Scientist: The target is NADH dehydrogenase subunit E from Alphaproteobacteria: MRFIVIAITGLSLMAAPAMAKPPLREVAVIDDALLDLGIADRIRKTCPTISARMLKAVSYVWDLKAQARALGYSEAEIEAYVDSEAEKDRMRARGRAFFKAKGVDTSDPQSYCALGRAEIQKSSRIGSLLKAK

The starting nanobody, numbered sequentially along its chain, is: QLQLVESGGGLVQAGGSLRLSCTASGFTGTMGWFRQGPGKEREFVASINLFGGNTYYADSVKGRFTISRDNAKNTLYLQMNSLKSEDTAVYYCAARVFPSGGYSYRESAYDYWGKGTRVTVSS

Modelled complex:
Amino acid sequence: MRFIVIAITGLSLMAAPAMAKPPLREVAVIDDALLDLGIADRIRKTCPTISARMLKAVSYVWDLKAQARALGYSEAEIEAYVDSEAEKDRMRARGRAFFKAKGVDTSDPQSYCALGRAEIQKSSRIGSLLKAK
Amino acid sequence: QLQLVESGGGLVQAGGSLRLSCTASGFTGTMGWFRQGPGKEREFVASINLFGGNTYYADSVKGRFTISRDNAKNTLYLQMNSLKSEDTAVYYCAARVFPSGGYSYRESAYDYWGKGTRVTVSS
């Protein structure tokens, strides 16, 4: 994190830490990375002409876990964030908003293919996890 | 090429116990056990997330089976107690890489599958 807020409260020797550790859903670098992974997963499962780069996806998941650990989150905190039903529901809603904003027709797998090819072409983070067949 | 290799299957009397193992050749996220009995469709048994805090069980095995994993050994386990003849099946290890919105009880949530290990429960 690049921003540090230092609160100085008089002569307290217990100066508050510069920042409280927010829940992982509020850590944009992590939450956005998890979203992009979920978007790639939906595209590869829905579009028959796009596959996942599985070794790259494995590395991506590993790096995301390592990044959360480096930010001071425990394995238990990461687990609760990734696997709770409330967090999964929220992430699914974020994914639906992304697809709607991109004009994906959820009744037409080919619209997922068009999106996936566009992401691959522009070398987005989502696209980097995908491969056209 | 993630490989999943099941072991520990065999013949056991009803009421007995077995422990299945599944060794993965690399990193996995959520892992699960499925089974296919004679003349039946493959069905969900149990799943466990990456860190082991969330487990899910089919109603037919709750209280009798325990799923666990040892990430240092890349190994998934299924402890099967109080076995019944209807537990006779080929048991398959499954793994997924992507953390997704898909439910762990669905086969479509999993990217890799083992060849299975046979469990026979005699009455």
């Amino acid at each position: 994190m690049r921003f540090i807020v230092i609160a100085i409260t008089g002569l307290s020797l217990m100066a508050a830490p510069a920042m409280a550790k927010p829940p992982l859903r509020e850590v944009a670098v992590i939450d956005d990375a998890l979203l992009d992974l979920g978007i790639a997963d939906r595209i590869r499962k829905t579009c028959p002409t796009i596959s996942a780069r599985m070794l790259k996806a494995v590395s991506y998941v590993w790096d995301l876990k390592a990044q959360a650990r480096a930010l001071g989150y425990s394995e238990a905190e990461i687990e609760a964030y990734v696997d709770s039903e409330a967090e999964k529901d929220r992430m699914r809603a974020r994914g639906r908003a992304f697809f709607k904003a991109k004009g994906v027709d959820t009744s037409d797998p080919q619209s997922y293919c068009a999106l996936g090819r566009a992401e691959i072409q522009k070398s987005s983070r989502i696209g980097s996890l995908l491969k056209a067949k | 090429q993630l490989q999943l290799v099941e072991s520990g299957g065999g013949l056991v009397q009803a009421g007995g116990s077995l422990r299945l193992s599944c060794t993965a050749s690399g990193f996995t996220g959520t892992m699960g056990w499925f089974r296919q009995g004679p003349g039946k469709e493959r069905e969900f048994v149990a799943s466990i997330n990456l860190f082991g805090g969330n487990t899910y069980y089919a109603d037919s095995v709750k209280g009798r089976f325990t799923i666990s994993r040892d990430n240092a050994k890349n190994t998934l386990y299924l402890q099967m107690n109080s076995l019944k003849s209807e537990d006779t099946a080929v048991y398959y290890c499954a793994a997924r890489v992507f953390p997704s919105g898909g439910y762990s009880y669905r086969e479509s949530a999993y990217d890799y599958w083992g060849k299975g290990t046979r469990v026979t429960v005699s009455s």

Colleague: All structures and binding outcomes here are computational estimates, and none has been measured.

Scientist: How does the binder mutant G52D/F98S fare?

Colleague: Predicted affinity falls sharply from the starting baseline. Binder Phe98, in CDR3, lies against target Leu37, Ala40, Asp41, Arg44, Ala52, Met54 and Ala57, whereas binder Gly52, in CDR2, only grazes target Glu79. The mutant has no reliable pose. Serine probably cannot fill the ring's largely nonpolar site, though placing an aspartate near Glu79 could also hurt.

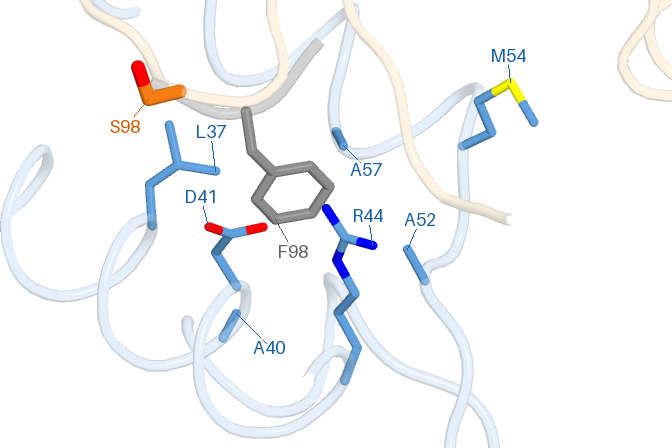
F98S is shown with the old side chain gray, the new one orange, and target residues including Leu37, Met54 and Ala57 blue. These views use one predicted model apiece and draw its polar contacts as dashes; the text counts only contacts that most of the models share.

Scientist: What about F98S/A109T?

Colleague: It too is far inferior by the score, and cannot be placed with confidence. Binder Ala109 has only a glancing contact with target Lys45. Neither mutant isolates F98S, but losing the aromatic ring is the likeliest common cause.

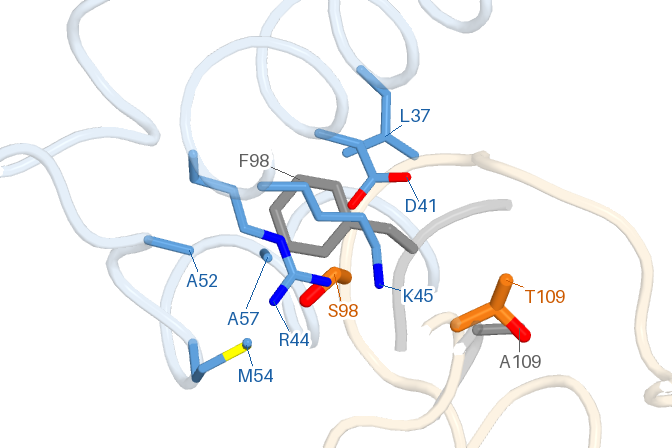
F98S/A109T is overlaid on the baseline pose near target Leu37, Arg44, Lys45 and Met54.

Scientist: What does G53N/N54R do in CDR2?

Colleague: It outperforms the start in silico and becomes the baseline. Binder position 53 loses its backbone hydrogen bond to target Glu79, and the new Arg54 merely brushes target Asp83. Elsewhere, binder Leu2 gains packing against target Leu55 and Val58, and binder Thr28 against target Trp62, while binder Asn49 releases Asp83. A positive charge may suit this acidic patch, but the local contacts do not explain the gain, and neither replacement can be credited alone.

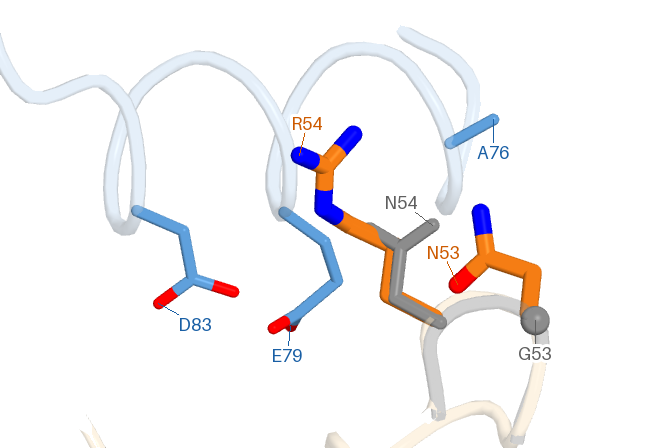
G53N/N54R appears beside target Ala76, Glu79 and Asp83, with the earlier binder overlaid on the new pose.

Scientist: And T28H, in CDR1?

Colleague: Predicted affinity is essentially unchanged, so the baseline keeps Thr28. Both residues rest against target Trp62 and hydrogen-bond through their backbone to target Lys65. The larger histidine seems to add nothing useful.

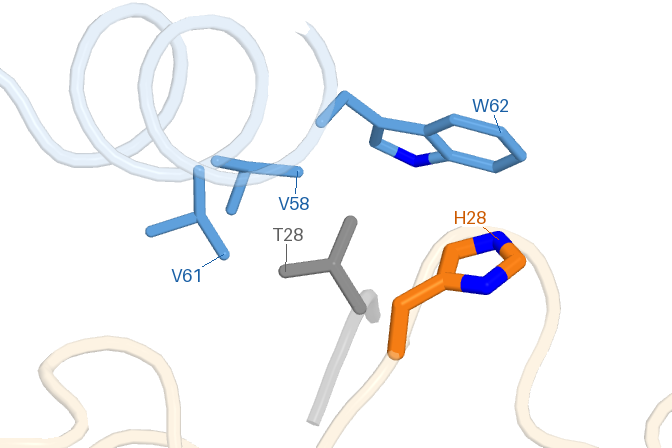
T28H is shown with target Val58, Val61 and Trp62.

Scientist: How does F51M compare?

Colleague: This mutant is superior by the score and is carried forward. Binder Met51 lies against target Glu75 and Glu79, just as phenylalanine does. A flexible chain may fit there more easily than a rigid ring, but the contacts offer no clear explanation. Binder Thr28 even loses its hold on target Trp62 and Lys65, as does binder Tyr112 on target Met54.

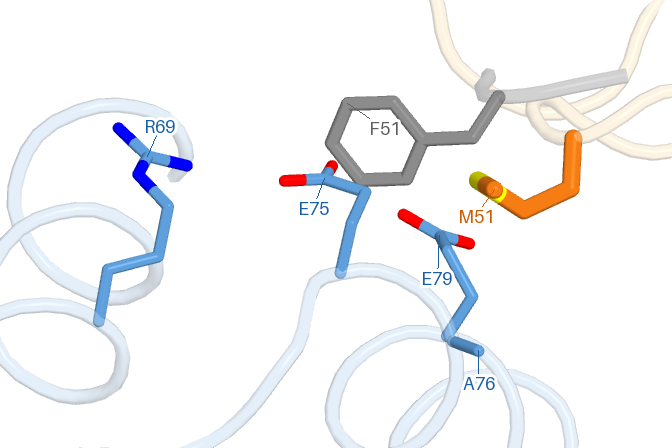
F51M is shown among target Arg69, Glu75, Ala76 and Glu79.

Scientist: What happens with V97S/S108L in CDR3?

Colleague: Predicted affinity falls, and the baseline stands. Binder Val97 nestles against target Met54, Ala57 and Val58, while serine hardly reaches that patch, and the pose shifts. Binder position 108 keeps its backbone hydrogen bond to target Lys45. Lost hydrophobic packing at 97 is therefore the more plausible cause, although the leucine may contribute.

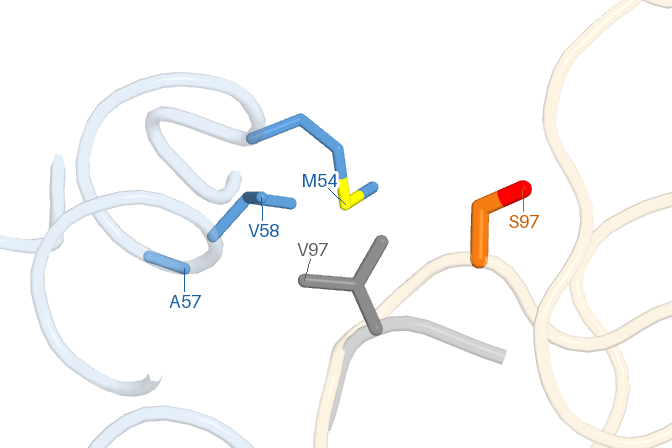
V97S is shown against target Met54, Ala57 and Val58.

Scientist: What if R54N restores the original asparagine?

Colleague: It underperforms in silico, so arginine stays. In the current baseline, binder Arg54 forms a salt bridge with target Asp83 and a hydrogen bond to its backbone. Shorter, neutral asparagine makes no lasting contact. This suggests that arginine's reach and charge are useful beside the acidic patch.

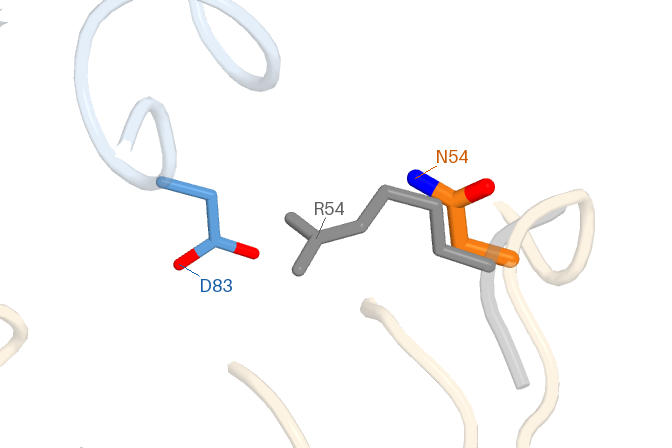
R54N is shown beside target Asp83.

Scientist: How does R96E/S100P turn out?

Colleague: Predicted affinity rises, making this the baseline. Binder Arg96 sits near a like charge, target Lys88, whereas Glu96 forms a salt bridge with target Lys45. Binder position 100 trades serine's hydrogen bond to target Asp41 for proline's packing against target Val82, Asp83 and Lys88. The nanobody also repositions, bringing its Leu2 onto target Trp62 and its Phe27 onto target Val61. Better charge matching and a stiffer CDR3 could both help, but their effects cannot be separated.

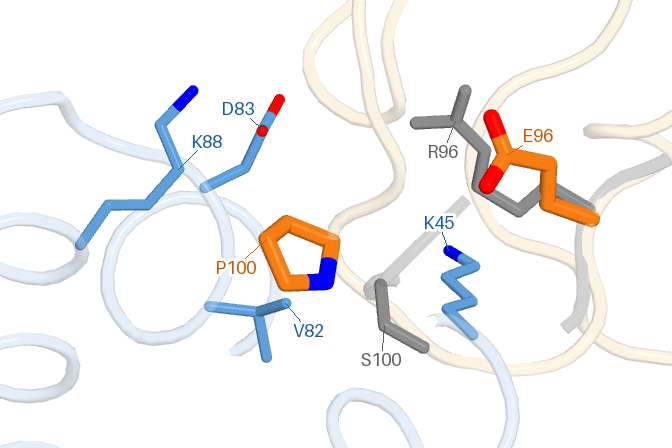
R96E/S100P appears with target Lys45, Val82, Asp83 and Lys88, with the earlier binder overlaid on the new pose.

Scientist: What is the result of Y103I/D111L?

Colleague: It is far inferior by the score. In the baseline, binder Tyr103 hydrogen-bonds to target Glu85 and Lys88, while binder Asp111 forms a salt bridge with target Arg44 and touches target Met54. No dependable pose emerges for the mutant. Aliphatic side chains cannot supply those polar bonds, so either replacement could be responsible.

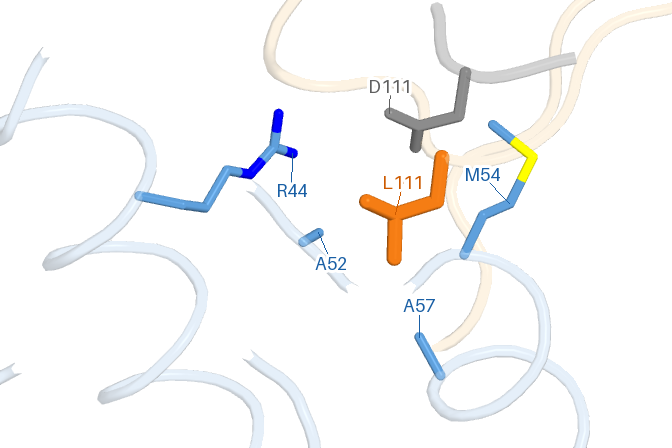
D111L is shown near target Arg44, Ala52, Met54 and Ala57.

Scientist: And Y112V, at the end of CDR3?

Colleague: Predicted affinity falls steeply. Binder Tyr112 covers target Met54 and Val58 in this baseline, but valine holds no stable contact, probably because it is too short. The salt bridge from binder Glu96 to target Lys45 also disappears, as does the packing of binder Pro99 against target Leu37, so the ring may help seat the whole loop.

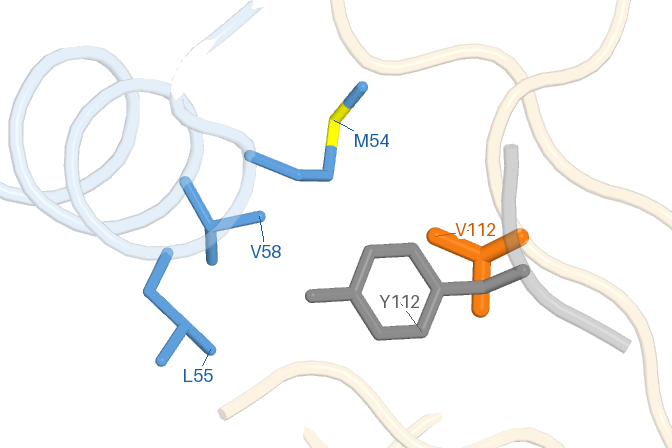
Y112V is shown with target Met54, Leu55 and Val58.

Scientist: What does P99L do?

Colleague: The mutant underperforms badly in silico. Binder Pro99 fits against target Leu37, Val61 and Val82, while leucine retains only Val82 in an altered pose. Hydrophobicity alone seems insufficient here, and proline's compact shape or backbone constraint may be what matters.

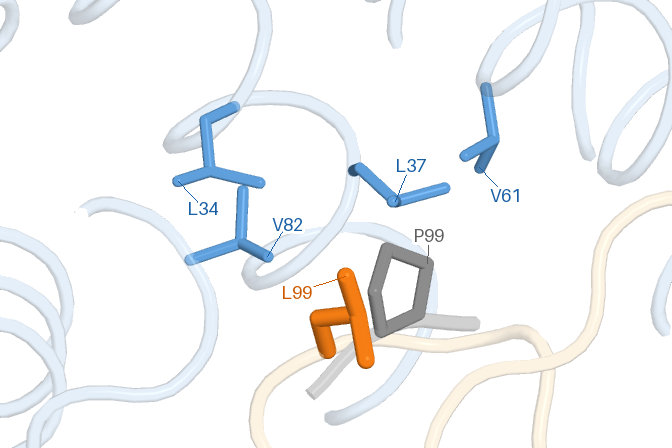
P99L is shown among target Leu34, Leu37, Val61 and Val82.

Scientist: How about F27V/D111E?

Colleague: By the score it is much inferior, and its placement is uncertain. Binder Phe27 lies against target Val61 and Lys65, with a backbone hydrogen bond to target Trp62, and valine offers less packing surface. Glutamate keeps the charge of binder Asp111, but its extra length might disturb the salt bridge to target Arg44. The pair leaves open which change costs more.

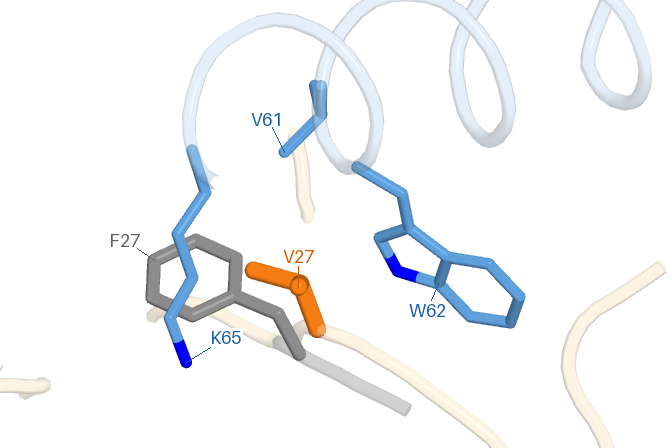
F27V is overlaid on the baseline pose beside target Val61, Trp62 and Lys65.

Scientist: What comes of V97F?

Colleague: There is a large fall in predicted affinity. Binder Phe97 keeps valine's contacts with target Ala57 and Val58 but exchanges target Met54 for Val61. The pose moves, and binder Leu2 and Phe27 lose packing along the same helix. The ring presumably takes more room than this site allows without displacing its neighbours.

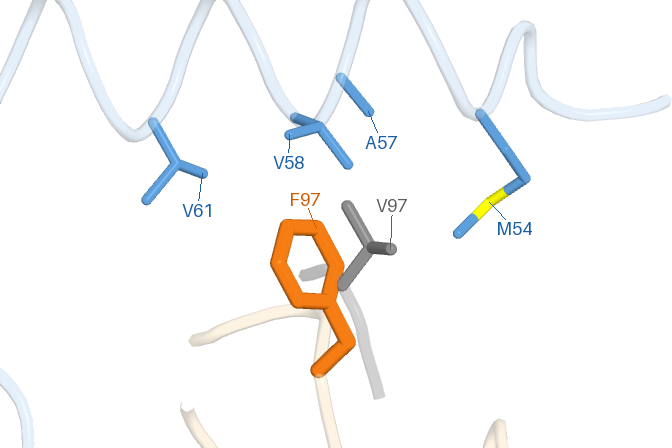
V97F is shown against target Met54, Ala57, Val58 and Val61.

Scientist: And M51I?

Colleague: It underperforms by a wide margin in silico. In this baseline, binder Met51 stretches across target Glu79, Ala80, Asp83 and Ser84, and its backbone hydrogen-bonds to Asp83. Isoleucine keeps only the Glu79 contact. Together with the earlier comparison to phenylalanine, this suggests a preference for a flexible, unbranched chain.

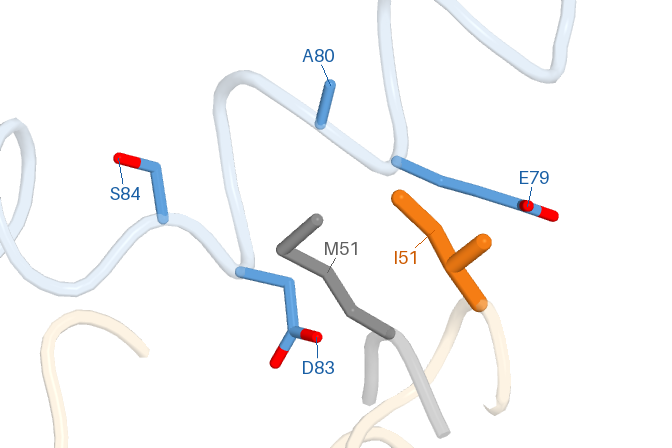
M51I is shown with target Glu79, Ala80, Asp83 and Ser84.

Scientist: How does P99G fare?

Colleague: Predicted affinity falls greatly, and no convincing pose is found. Glycine has no side chain to meet target Leu37, Val61 and Val82, and it probably loosens the loop. With both a larger and a smaller residue faring poorly, proline's ring appears particularly well suited.

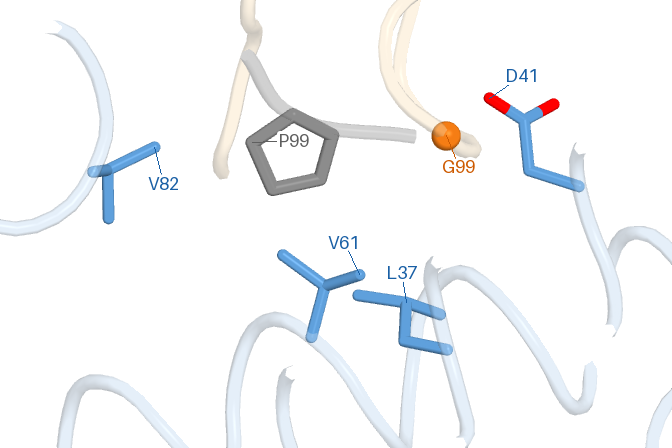
P99G is overlaid on the baseline pose near target Leu37, Asp41, Val61 and Val82.

Scientist: What about N49D/Y112V?

Colleague: This mutant is far inferior by the score, with no trustworthy pose. Binder Asn49 touches and hydrogen-bonds to target Asp83 in the baseline, so aspartate could introduce repulsion. However, Y112V alone is already very costly, removing packing against target Met54 and Val58, so any harm from N49D remains uncertain.

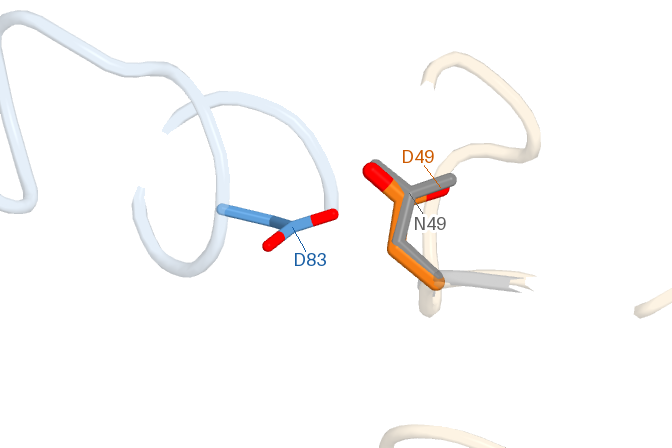
N49D is overlaid on the baseline pose beside target Asp83.

Scientist: What happens with M51F/V97S?

Colleague: It underperforms heavily in silico and cannot be positioned reliably. Phenylalanine may not reproduce the fit of binder Met51 around target Ala80 and Asp83, while serine is a poor partner for target Met54, Ala57 and Val58. Both readings agree with earlier mutants, though the share of each is unknown.

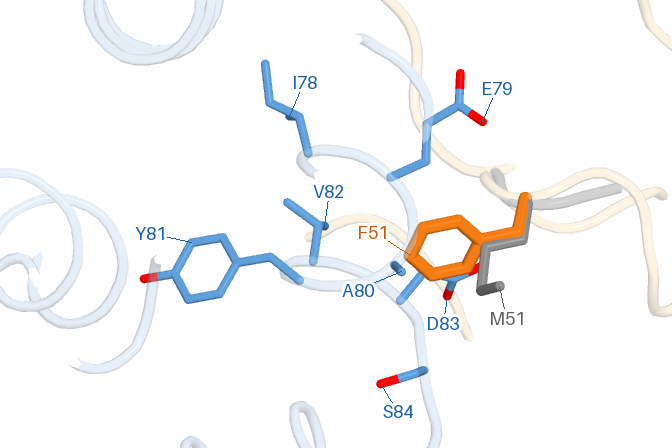
M51F is overlaid on the baseline pose along target Ile78 through Ser84.

Scientist: And F98M/Y103L?

Colleague: Predicted affinity falls far below the baseline, and the pose is unresolved. Methionine is hydrophobic but lacks the flat face that binder Phe98 presents to the site around target Leu37, Arg44 and Met54. Leucine cannot replace the hydrogen bonds from binder Tyr103 to target Glu85 and Lys88. Either loss, or both, could explain the result.

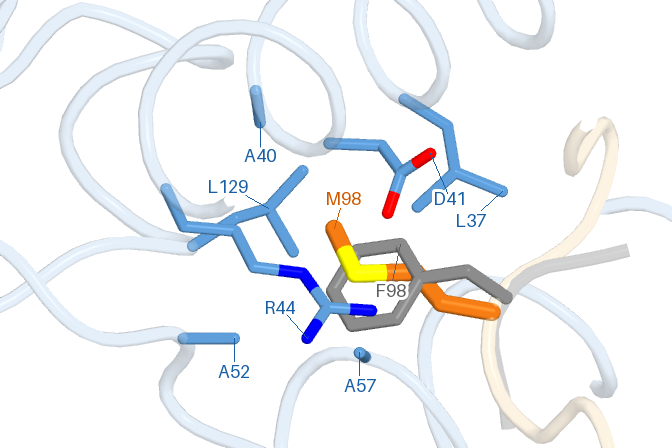
F98M is shown among target residues including Leu37, Asp41, Arg44 and Ala57.

Scientist: Which design is best overall?

Colleague: The one carrying F51M/G53N/N54R/R96E/S100P. It is far superior to the start by the score, and its interface is confidently predicted. Its sequence is: QLQLVESGGGLVQAGGSLRLSCTASGFTGTMGWFRQGPGKEREFVASINLMGNRTYYADSVKGRFTISRDNAKNTLYLQMNSLKSEDTAVYYCAAEVFPPGGYSYRESAYDYWGKGTRVTVSS

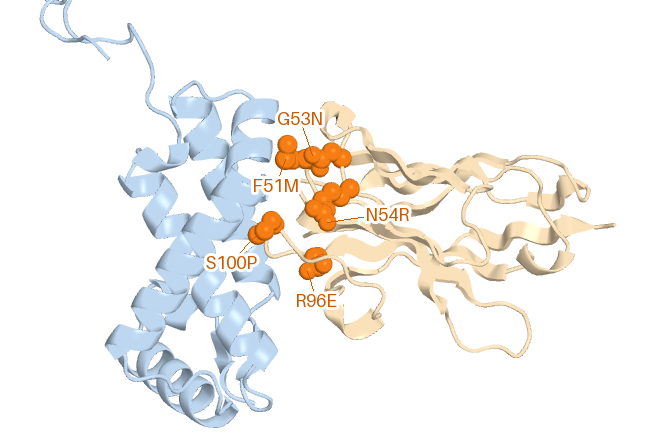
The final complex shows the target in pale blue and the binder in pale orange, with side chains that differ from the start as orange spheres.

Scientist: What does this target want from a binder?

Colleague: The predictions favor a closely fitted hydrophobic core in CDR3. Compact binder Val97 meets target Met54, Ala57 and Val58, aromatic binder Phe98 occupies the site around target Leu37 and Arg44, and binder Pro99 and Pro100 extend the packing to target Val82. Binder Leu2, Phe27 and Tyr112 add nonpolar or aromatic surface along the target helix from Met54 to Lys65.

Around that core, they favor charges matched locally: binder Glu96 with target Lys45, binder Asp111 with target Arg44, and binder Arg54 with the acidic patch, where its final partner is target Glu85. Binder Tyr103 offers hydrogen bonds to target Glu85 and Lys88, while the binder's neutral Asn49 and flexible Met51 engage target Asp83.

The clearest things to avoid, judging from single replacements in silico, are a ring or branch at binder position 51, asparagine in place of Arg54, aromatic bulk at 97, replacing Pro99 and shrinking Tyr112. The predictions also favor keeping binder Phe27, Phe98, Tyr103 and Asp111 and avoiding serine at 97, although that evidence comes only from paired replacements.